Interviewer: What is the target?

Designer: It is a DUF3284 domain-containing protein from Dubosiella newyorkensis, possibly just one domain of it. The site combines helices and strands, with hydrophobic side chains flanked by charged ones. All structures and binding outcomes here are computed, not measured.

Interviewer: The target sequence is: MKTTIKLHMRAQELFKIMKDSLIQEVENANLKHFDPKQIGKGFSYTKKSKNRNVQVRIDAWKENQEYKATFTSGKDAIQITYLIREIDAQTIEVTYIHDVLNAPKLTQRWMEKKALKQAERMLKAVESSAIQR

The starting minibinder, of 94 residues, is: DEYTAELKKLFKEMKNLFDSKGGKKSAFKVFDEFNKLFDKALKVFEKPAPKPPPPPPPPPPPSEEPAAPVFKVYYFFQFFFPIIVLEILKKLKQ

Computed backbone of the complex, before any changes:
Amino acid sequence: MKTTIKLHMRAQELFKIMKDSLIQEVENANLKHFDPKQIGKGFSYTKKSKNRNVQVRIDAWKENQEYKATFTSGKDAIQITYLIREIDAQTIEVTYIHDVLNAPKLTQRWMEKKALKQAERMLKAVESSAIQR
Amino acid sequence: DEYTAELKKLFKEMKNLFDSKGGKKSAFKVFDEFNKLFDKALKVFEKPAPKPPPPPPPPPPPSEEPAAPVFKVYYFFQFFFPIIVLEILKKLKQ
């Protein structure tokens, strides 16, 4: 399931939030001696939180263009993709995609719709923060 | 300043909800409660500004600013929400 929206901001502004957030997340996963230069296609870490053990793998990492990651728990996985296309100097088109792997079609629809809506609202919040600059 | 304090409270509540043991709450209830907290955080950024836009601020200073509140909006969406969804998917397959 996917959505595409236009944002009045620059690609590097959005990607910086994504990069800095991932660095913080990996550091929070207690990876000692983590070097942010290790981030890229094939990089993975485990998010462990009380009775939760989720592997996160970066499937694509293209500066200012694409971020794709898969969250895996047992046989269940969700892949999340951000595609960033520059429209002009101050406008981007962002495509958010989430793919729930091996899930029953009808039983996931309400979650996918909610997640898609929250993704759009989150991206609009990011845009709003950039405009205030 | 005021919205920063409100956001800090909401993010702390989201983290506490996420860190609670699954045995205390079902994955569906966690999903619902997390979304309610996240909706409140999003409204801080969606409110029409009660004041007119201020004059353009000067260029931002060197990057010693604390993480913008929007950083945490993205962070909680990107890294917490998918895990809650995975827990629900696991429950739906039982």

How do they meet?

Designer: The binder's third helix lays aromatic and aliphatic side chains across the site, while its second helix runs along the target from W110 to A125.

Interviewer: The first step is D to T at position 39. What happens?

Designer: It is expected to bind about as well as the starting design, which remains the parent sequence. Threonine keeps the hydrogen bond to target Q118 but loses the salt bridge to R121, as does binder E46. New packing elsewhere may compensate.

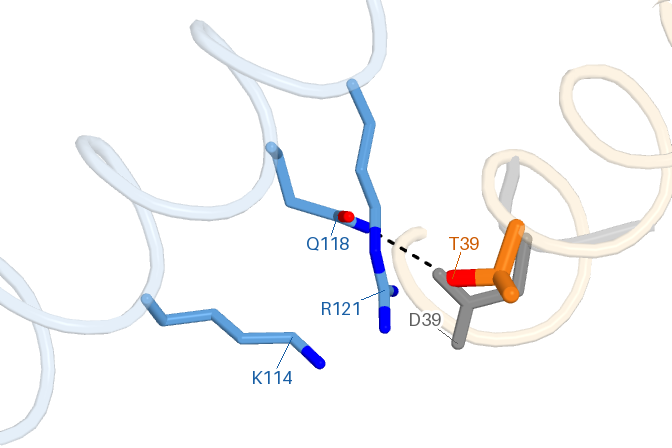
D to T at position 39 near target K114, Q118 and R121, with the old side chain gray, the new one orange and target residues blue. Each close-up shows one of several predicted models, with close polar atoms joined by dashes; some don't hold up in repeat predictions, and the text doesn't count them.

Interviewer: What about P to K at position 53?

Designer: Predicted binding is essentially unchanged, so the parent sequence stays. Neither residue makes steady contact with the target from this loop.

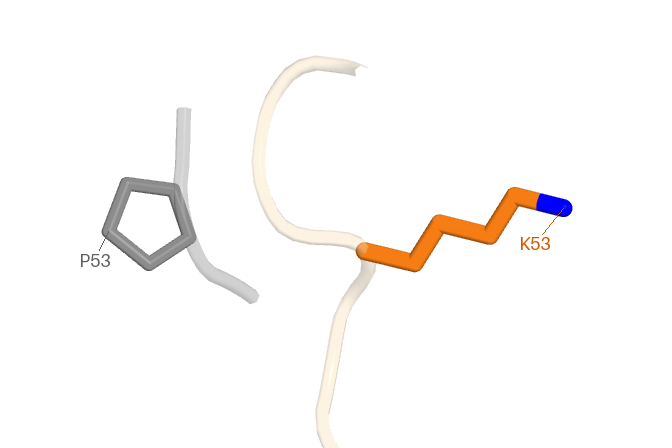
P to K at position 53, with the old binder overlaid on the new pose and no target residue near enough to draw.

Interviewer: And E to D at position 87?

Designer: This is expected to be a stronger binder, and it becomes the parent sequence. Glutamate only rests against target R52, whereas aspartate also forms a salt bridge with it. The shorter side chain probably places the same charge better. Binder L89 also gains contact with target I78.

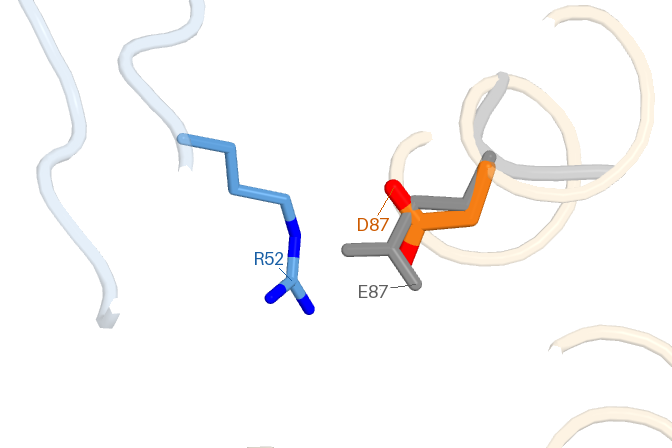
E to D at position 87, beside target R52.

Interviewer: How does V to E at position 85 fare?

Designer: A weaker binder is expected, and the mutation is set aside. Valine sits against target I78 and M111. Glutamate keeps both and hydrogen bonds to H98, while binder P82 gains contact with I78 and L89 loses it. Partly burying a charge may cost more here than the bond returns.

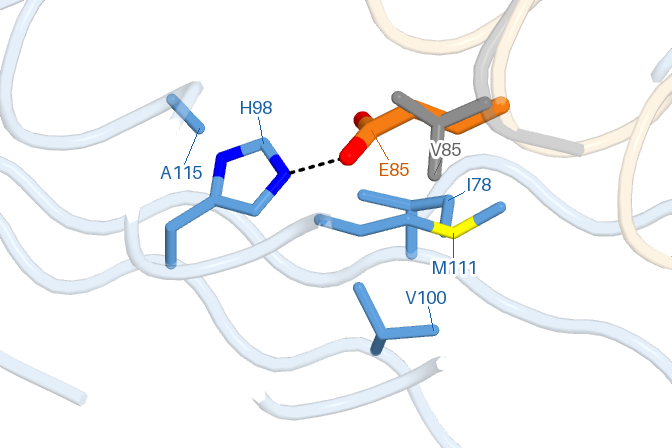
V to E at position 85, among target I78, H98 and M111.

Interviewer: Suppose we take G to D at position 22.

Designer: The prediction hardly moves, and the parent sequence stands. This loop position has no lasting target contact before or after, so the added charge finds no partner.

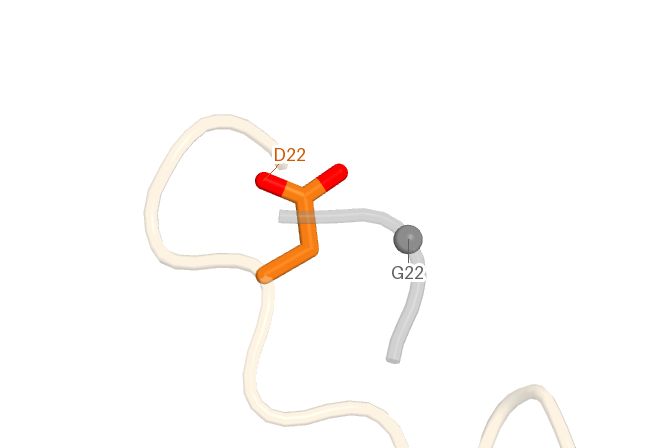
G to D at position 22, with the old binder overlaid on the new pose and no target residue within drawing range.

Interviewer: This step combines K to R at position 21, P to K at position 53, V to I at position 70 and V to E at position 85. What comes of it?

Designer: The combination is expected to be a stronger binder, and all four mutations enter the parent sequence. R21 hydrogen bonds to target S49, where lysine had no steady contact, and K53 stays clear of the target. I70 covers target A125, V126 and S129, as valine did. E85 again adds a hydrogen bond to target H98, which binder F81 now touches too.

No single mutation can take the credit. Since E85 is unfavorable alone, either its effect depends on its surroundings or the other changes outweigh it.

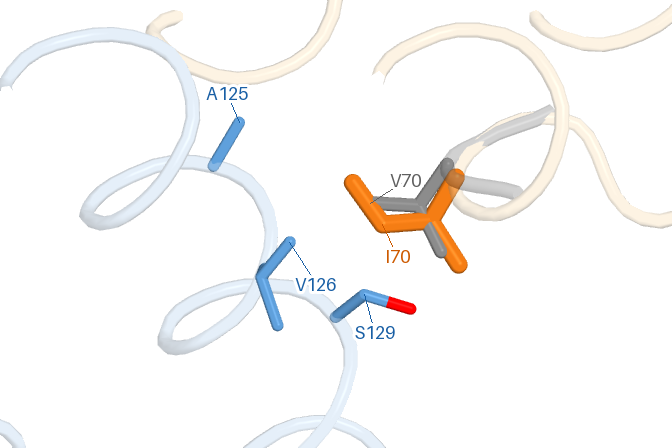
V to I at position 70, against target A125, V126 and S129.

Interviewer: What does F to Y at position 81 do?

Designer: It is expected to make a weaker binder, so phenylalanine stays. F81 lies against target H98 and A115, but tyrosine keeps only A115. Binder P82 also loses target I80, and I88 loses W110. The hydroxyl gains no hydrogen bond and may displace the ring in a snug space.

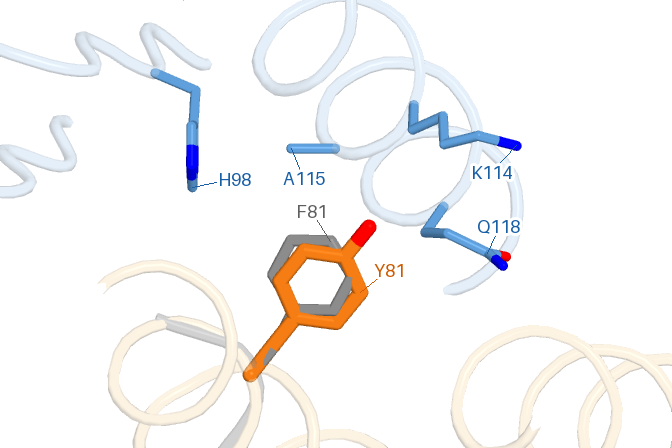
F to Y at position 81, near target H98 and A115.

Interviewer: And E to S at position 85?

Designer: The variant is expected to be a weaker binder, and E85 is retained. Serine loses the hydrogen bond to target H98 and only grazes I78 and M111. It is probably too small to supply either valine's packing or glutamate's reach.

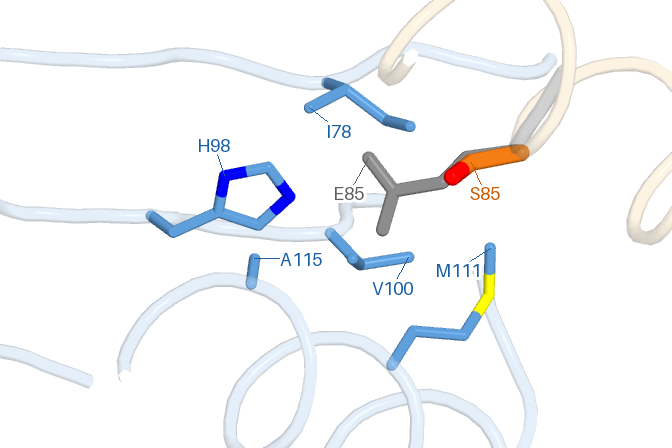
E to S at position 85, with target I78, H98 and M111.

Interviewer: How about V to L at position 73?

Designer: Binding is expected to stay level, leaving the parent sequence as it is. Leucine settles against target M122, which valine only brushes, but the closer contact brings no predicted benefit.

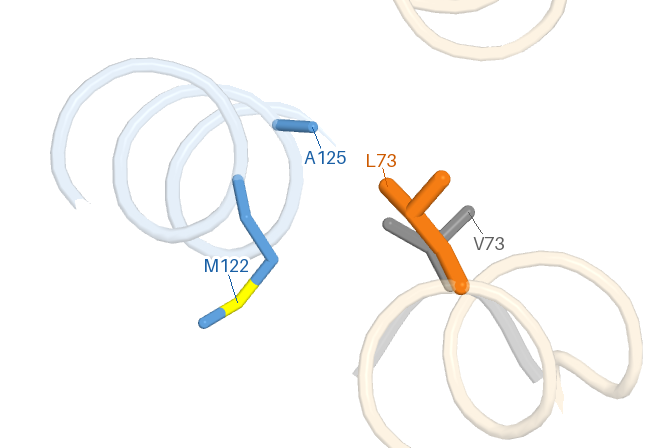
V to L at position 73, near target M122 and A125.

Interviewer: What follows from F to V at position 71 of the binder?

Designer: It is expected to be a comparable binder, and is not carried forward. Phenylalanine covers target D20, S21 and Q24. Valine trades Q24 for I17, and binder Y75 loses its packing against S21. A large ring seems unnecessary on this mostly polar patch.

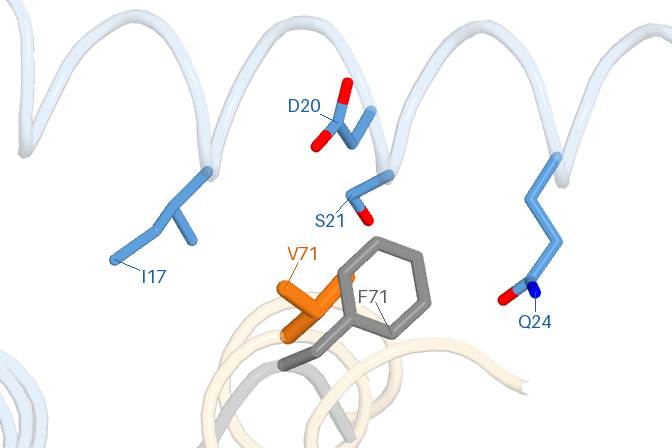
F to V at binder position 71, by target I17, D20, S21 and Q24.

Interviewer: Now take F to H at position 38, L to F at position 42, E to Y at position 46 and P to E at position 82.

Designer: Together they are expected to give a weaker binder, so none is kept. H38 loses target M122 and scarcely reaches Q118, while F42 adds A125 to its contacts. Y46 exchanges the salt bridge with target R121 for a backbone hydrogen bond and nearby packing. E82 loses target I78 and puts a charge against F71 and I80. That charge in a hydrophobic patch is a plausible cause, though it is not isolated.

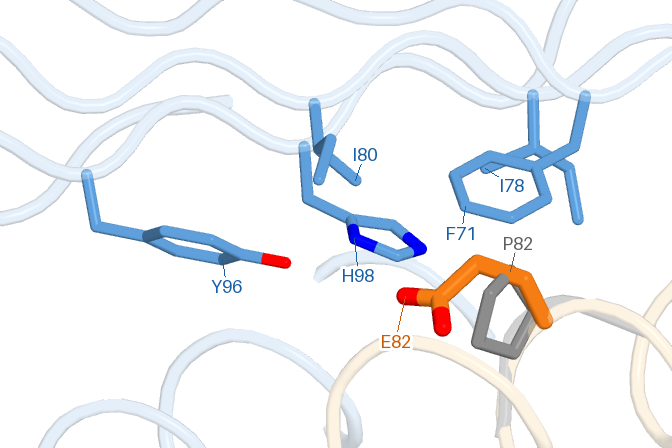
P to E at position 82, near target F71, I78 and I80.

Interviewer: What of F to V at position 45, P to G at position 82, E to D at position 85 and L to Y at position 92?

Designer: This is expected to be a far weaker binder, and the parent sequence holds. In the parent, F45 touches target A125, P82 meets F71, I78 and I80, E85 bonds to H98, and L92 rests on T107. The variant cannot be placed reliably, so its contacts offer no explanation, though shrinking three interface side chains could plausibly loosen the fit.

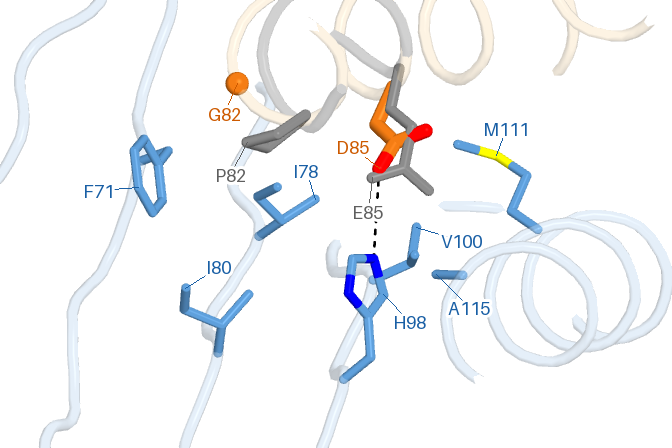
E to D at position 85 and P to G at position 82, in a tentative pose near target F71, I78, I80 and H98.

Interviewer: Consider F to E at position 38, F to Y at position 71, E to Y at position 85 and L to V at position 86.

Designer: A much weaker binder is expected, and all four are dropped. E38 hydrogen bonds to target Q118 but gives up M122. Binder Y71 only skims target I17 and S21, and Y85 keeps its packing without the bond to H98. Leucine at 86 spans target V54, F71, S73, D76, A77 and I78, whereas valine reaches just S73 and I78. Lost hydrophobic contact probably matters, but the blame cannot be divided.

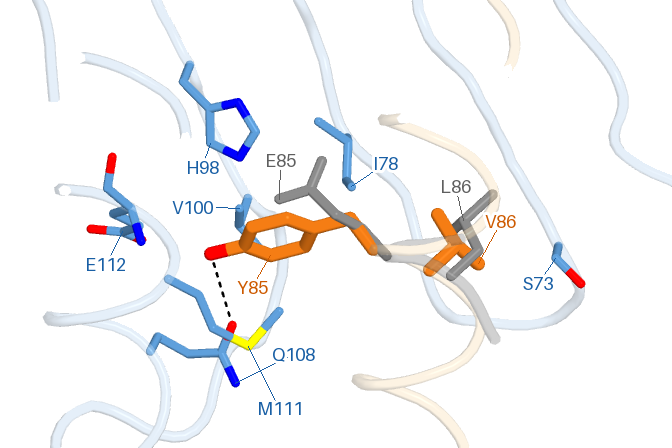
L to V at position 86 and E to Y at position 85, near target S73, I78, H98 and M111.

Interviewer: What happens with D to E at position 39?

Designer: No real change in binding is expected, so D39 remains. Glutamate preserves the links to target Q118 and R121 and adds a salt bridge to K114. That pairing may bring little because water competes for both charges.

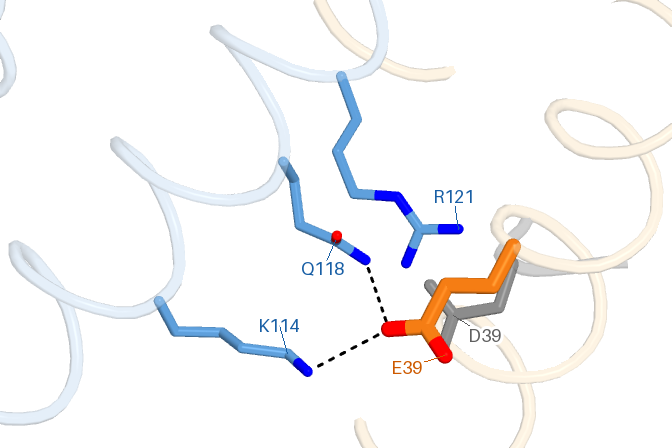
D to E at position 39, with target K114, Q118 and R121.

Interviewer: And F to L at position 77, F to Y at position 79, I to P at position 83 and L to T at position 92?

Designer: This set is expected to be a weaker binder and is not adopted. L77 keeps target Q118, A119 and M122 but loses Y96. Y79 retains the ring's contacts and adds a hydrogen bond to target Y67. P83 still touches target K47 and V54, while T92 loses T107. Reduced packing or proline straining the helix could be responsible, but neither is tested alone.

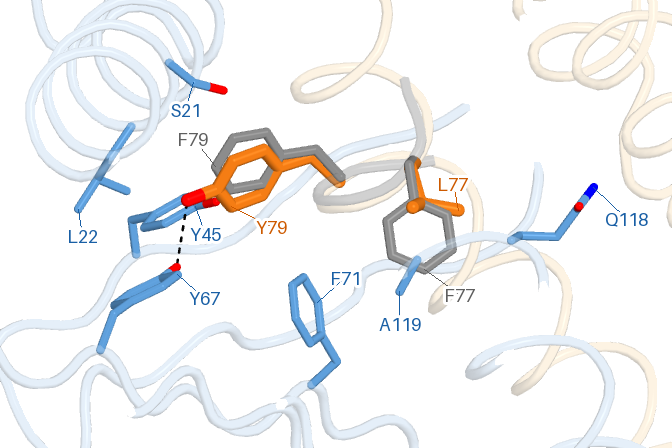
F to Y at position 79 and F to L at position 77, near target L22, Y67, F71, Q118 and A119.

Interviewer: How does F to H at binder position 71 compare?

Designer: It is expected to bind much like the parent sequence, which is kept. Histidine touches target I17 in place of D20, S21 and Q24, and binder R21 loses its bond to target S49. As with valine, the position appears tolerant.

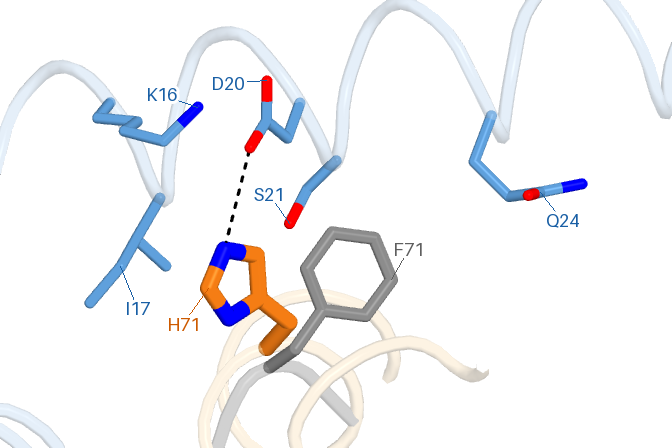
F to H at binder position 71, near target I17, D20, S21 and Q24.

Interviewer: Take K to N at position 43, L to P at position 86, L to F at position 89 and L to V at position 92.

Designer: The result is expected to be a far weaker binder, and nothing carries over. In the parent sequence, K43 merely grazes target R121, but L86 lies across the strands, L89 meets D76, V100 and M111, and L92 touches T107. No dependable pose emerges for the variant. Proline may disrupt the helix and phenylalanine may crowd its neighbors, though both are conjecture.

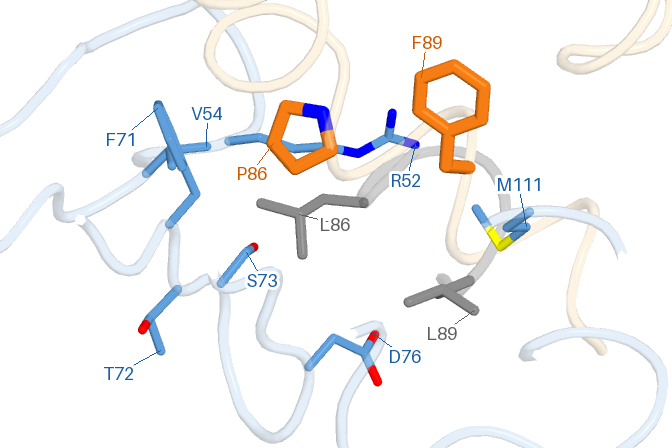
L to P at position 86 and L to F at position 89, with the variant overlaid on the earlier design's pose near target V54, F71, D76 and M111.

Interviewer: And D to S at position 39?

Designer: Expected binding is about the same, so aspartate stays. Serine hydrogen bonds to target Q118 and R121 without a salt bridge. Every residue tried here keeps the Q118 bond, which suggests the charge is optional.

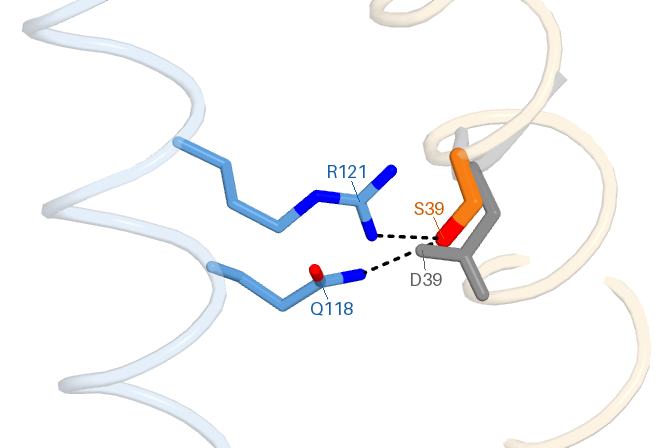
D to S at position 39, beside target Q118 and R121.

Interviewer: Which design is best overall?

Designer: The one from the sixth step, which is expected to be a stronger binder than the start and has a confidently predicted interface. It carries R21, K53, I70, E85 and D87.

Its sequence is: DEYTAELKKLFKEMKNLFDSRGGKKSAFKVFDEFNKLFDKALKVFEKPAPKPKPPPPPPPPPSEEPAAPIFKVYYFFQFFFPIIELDILKKLKQ

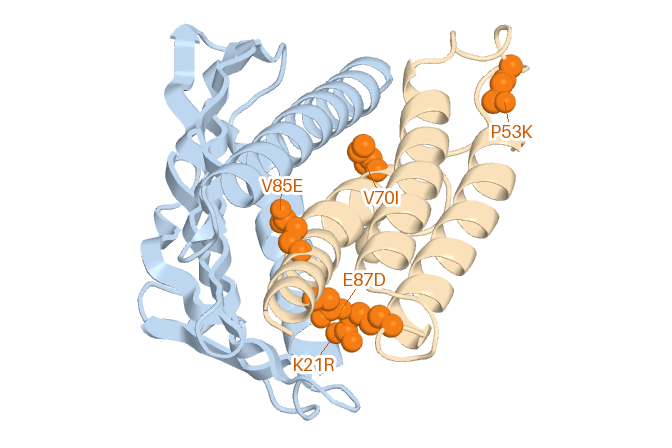
The final complex, with the target pale blue, the binder pale orange and side chains that differ from the start as orange spheres.

Interviewer: So what does this target want from a binder?

Designer: The predictions favor a largely hydrophobic third helix. Binder Y74, F77, F79 and F81 supply rings against target residues including M18, Y96, L22 and A115, while P82, L86 and L89 cover the strands. Y75 and Q78 add hydrogen bonds, and F38 and L42 from the second helix meet target M122. Most of these roles are inferred from contacts or combined mutations.

Among polar residues, the predictions favor aspartate at binder position 87, paired with target R52. At 85, glutamate beats serine, but is favored over valine only alongside R21, K53 and I70. Binder position 39 accepts several polar side chains that reach target Q118, and 71 accepts valine or histidine. The predictions argue against tyrosine at 81 and, less certainly, against a charge at 82, smaller side chains at 86 and new prolines in the third helix.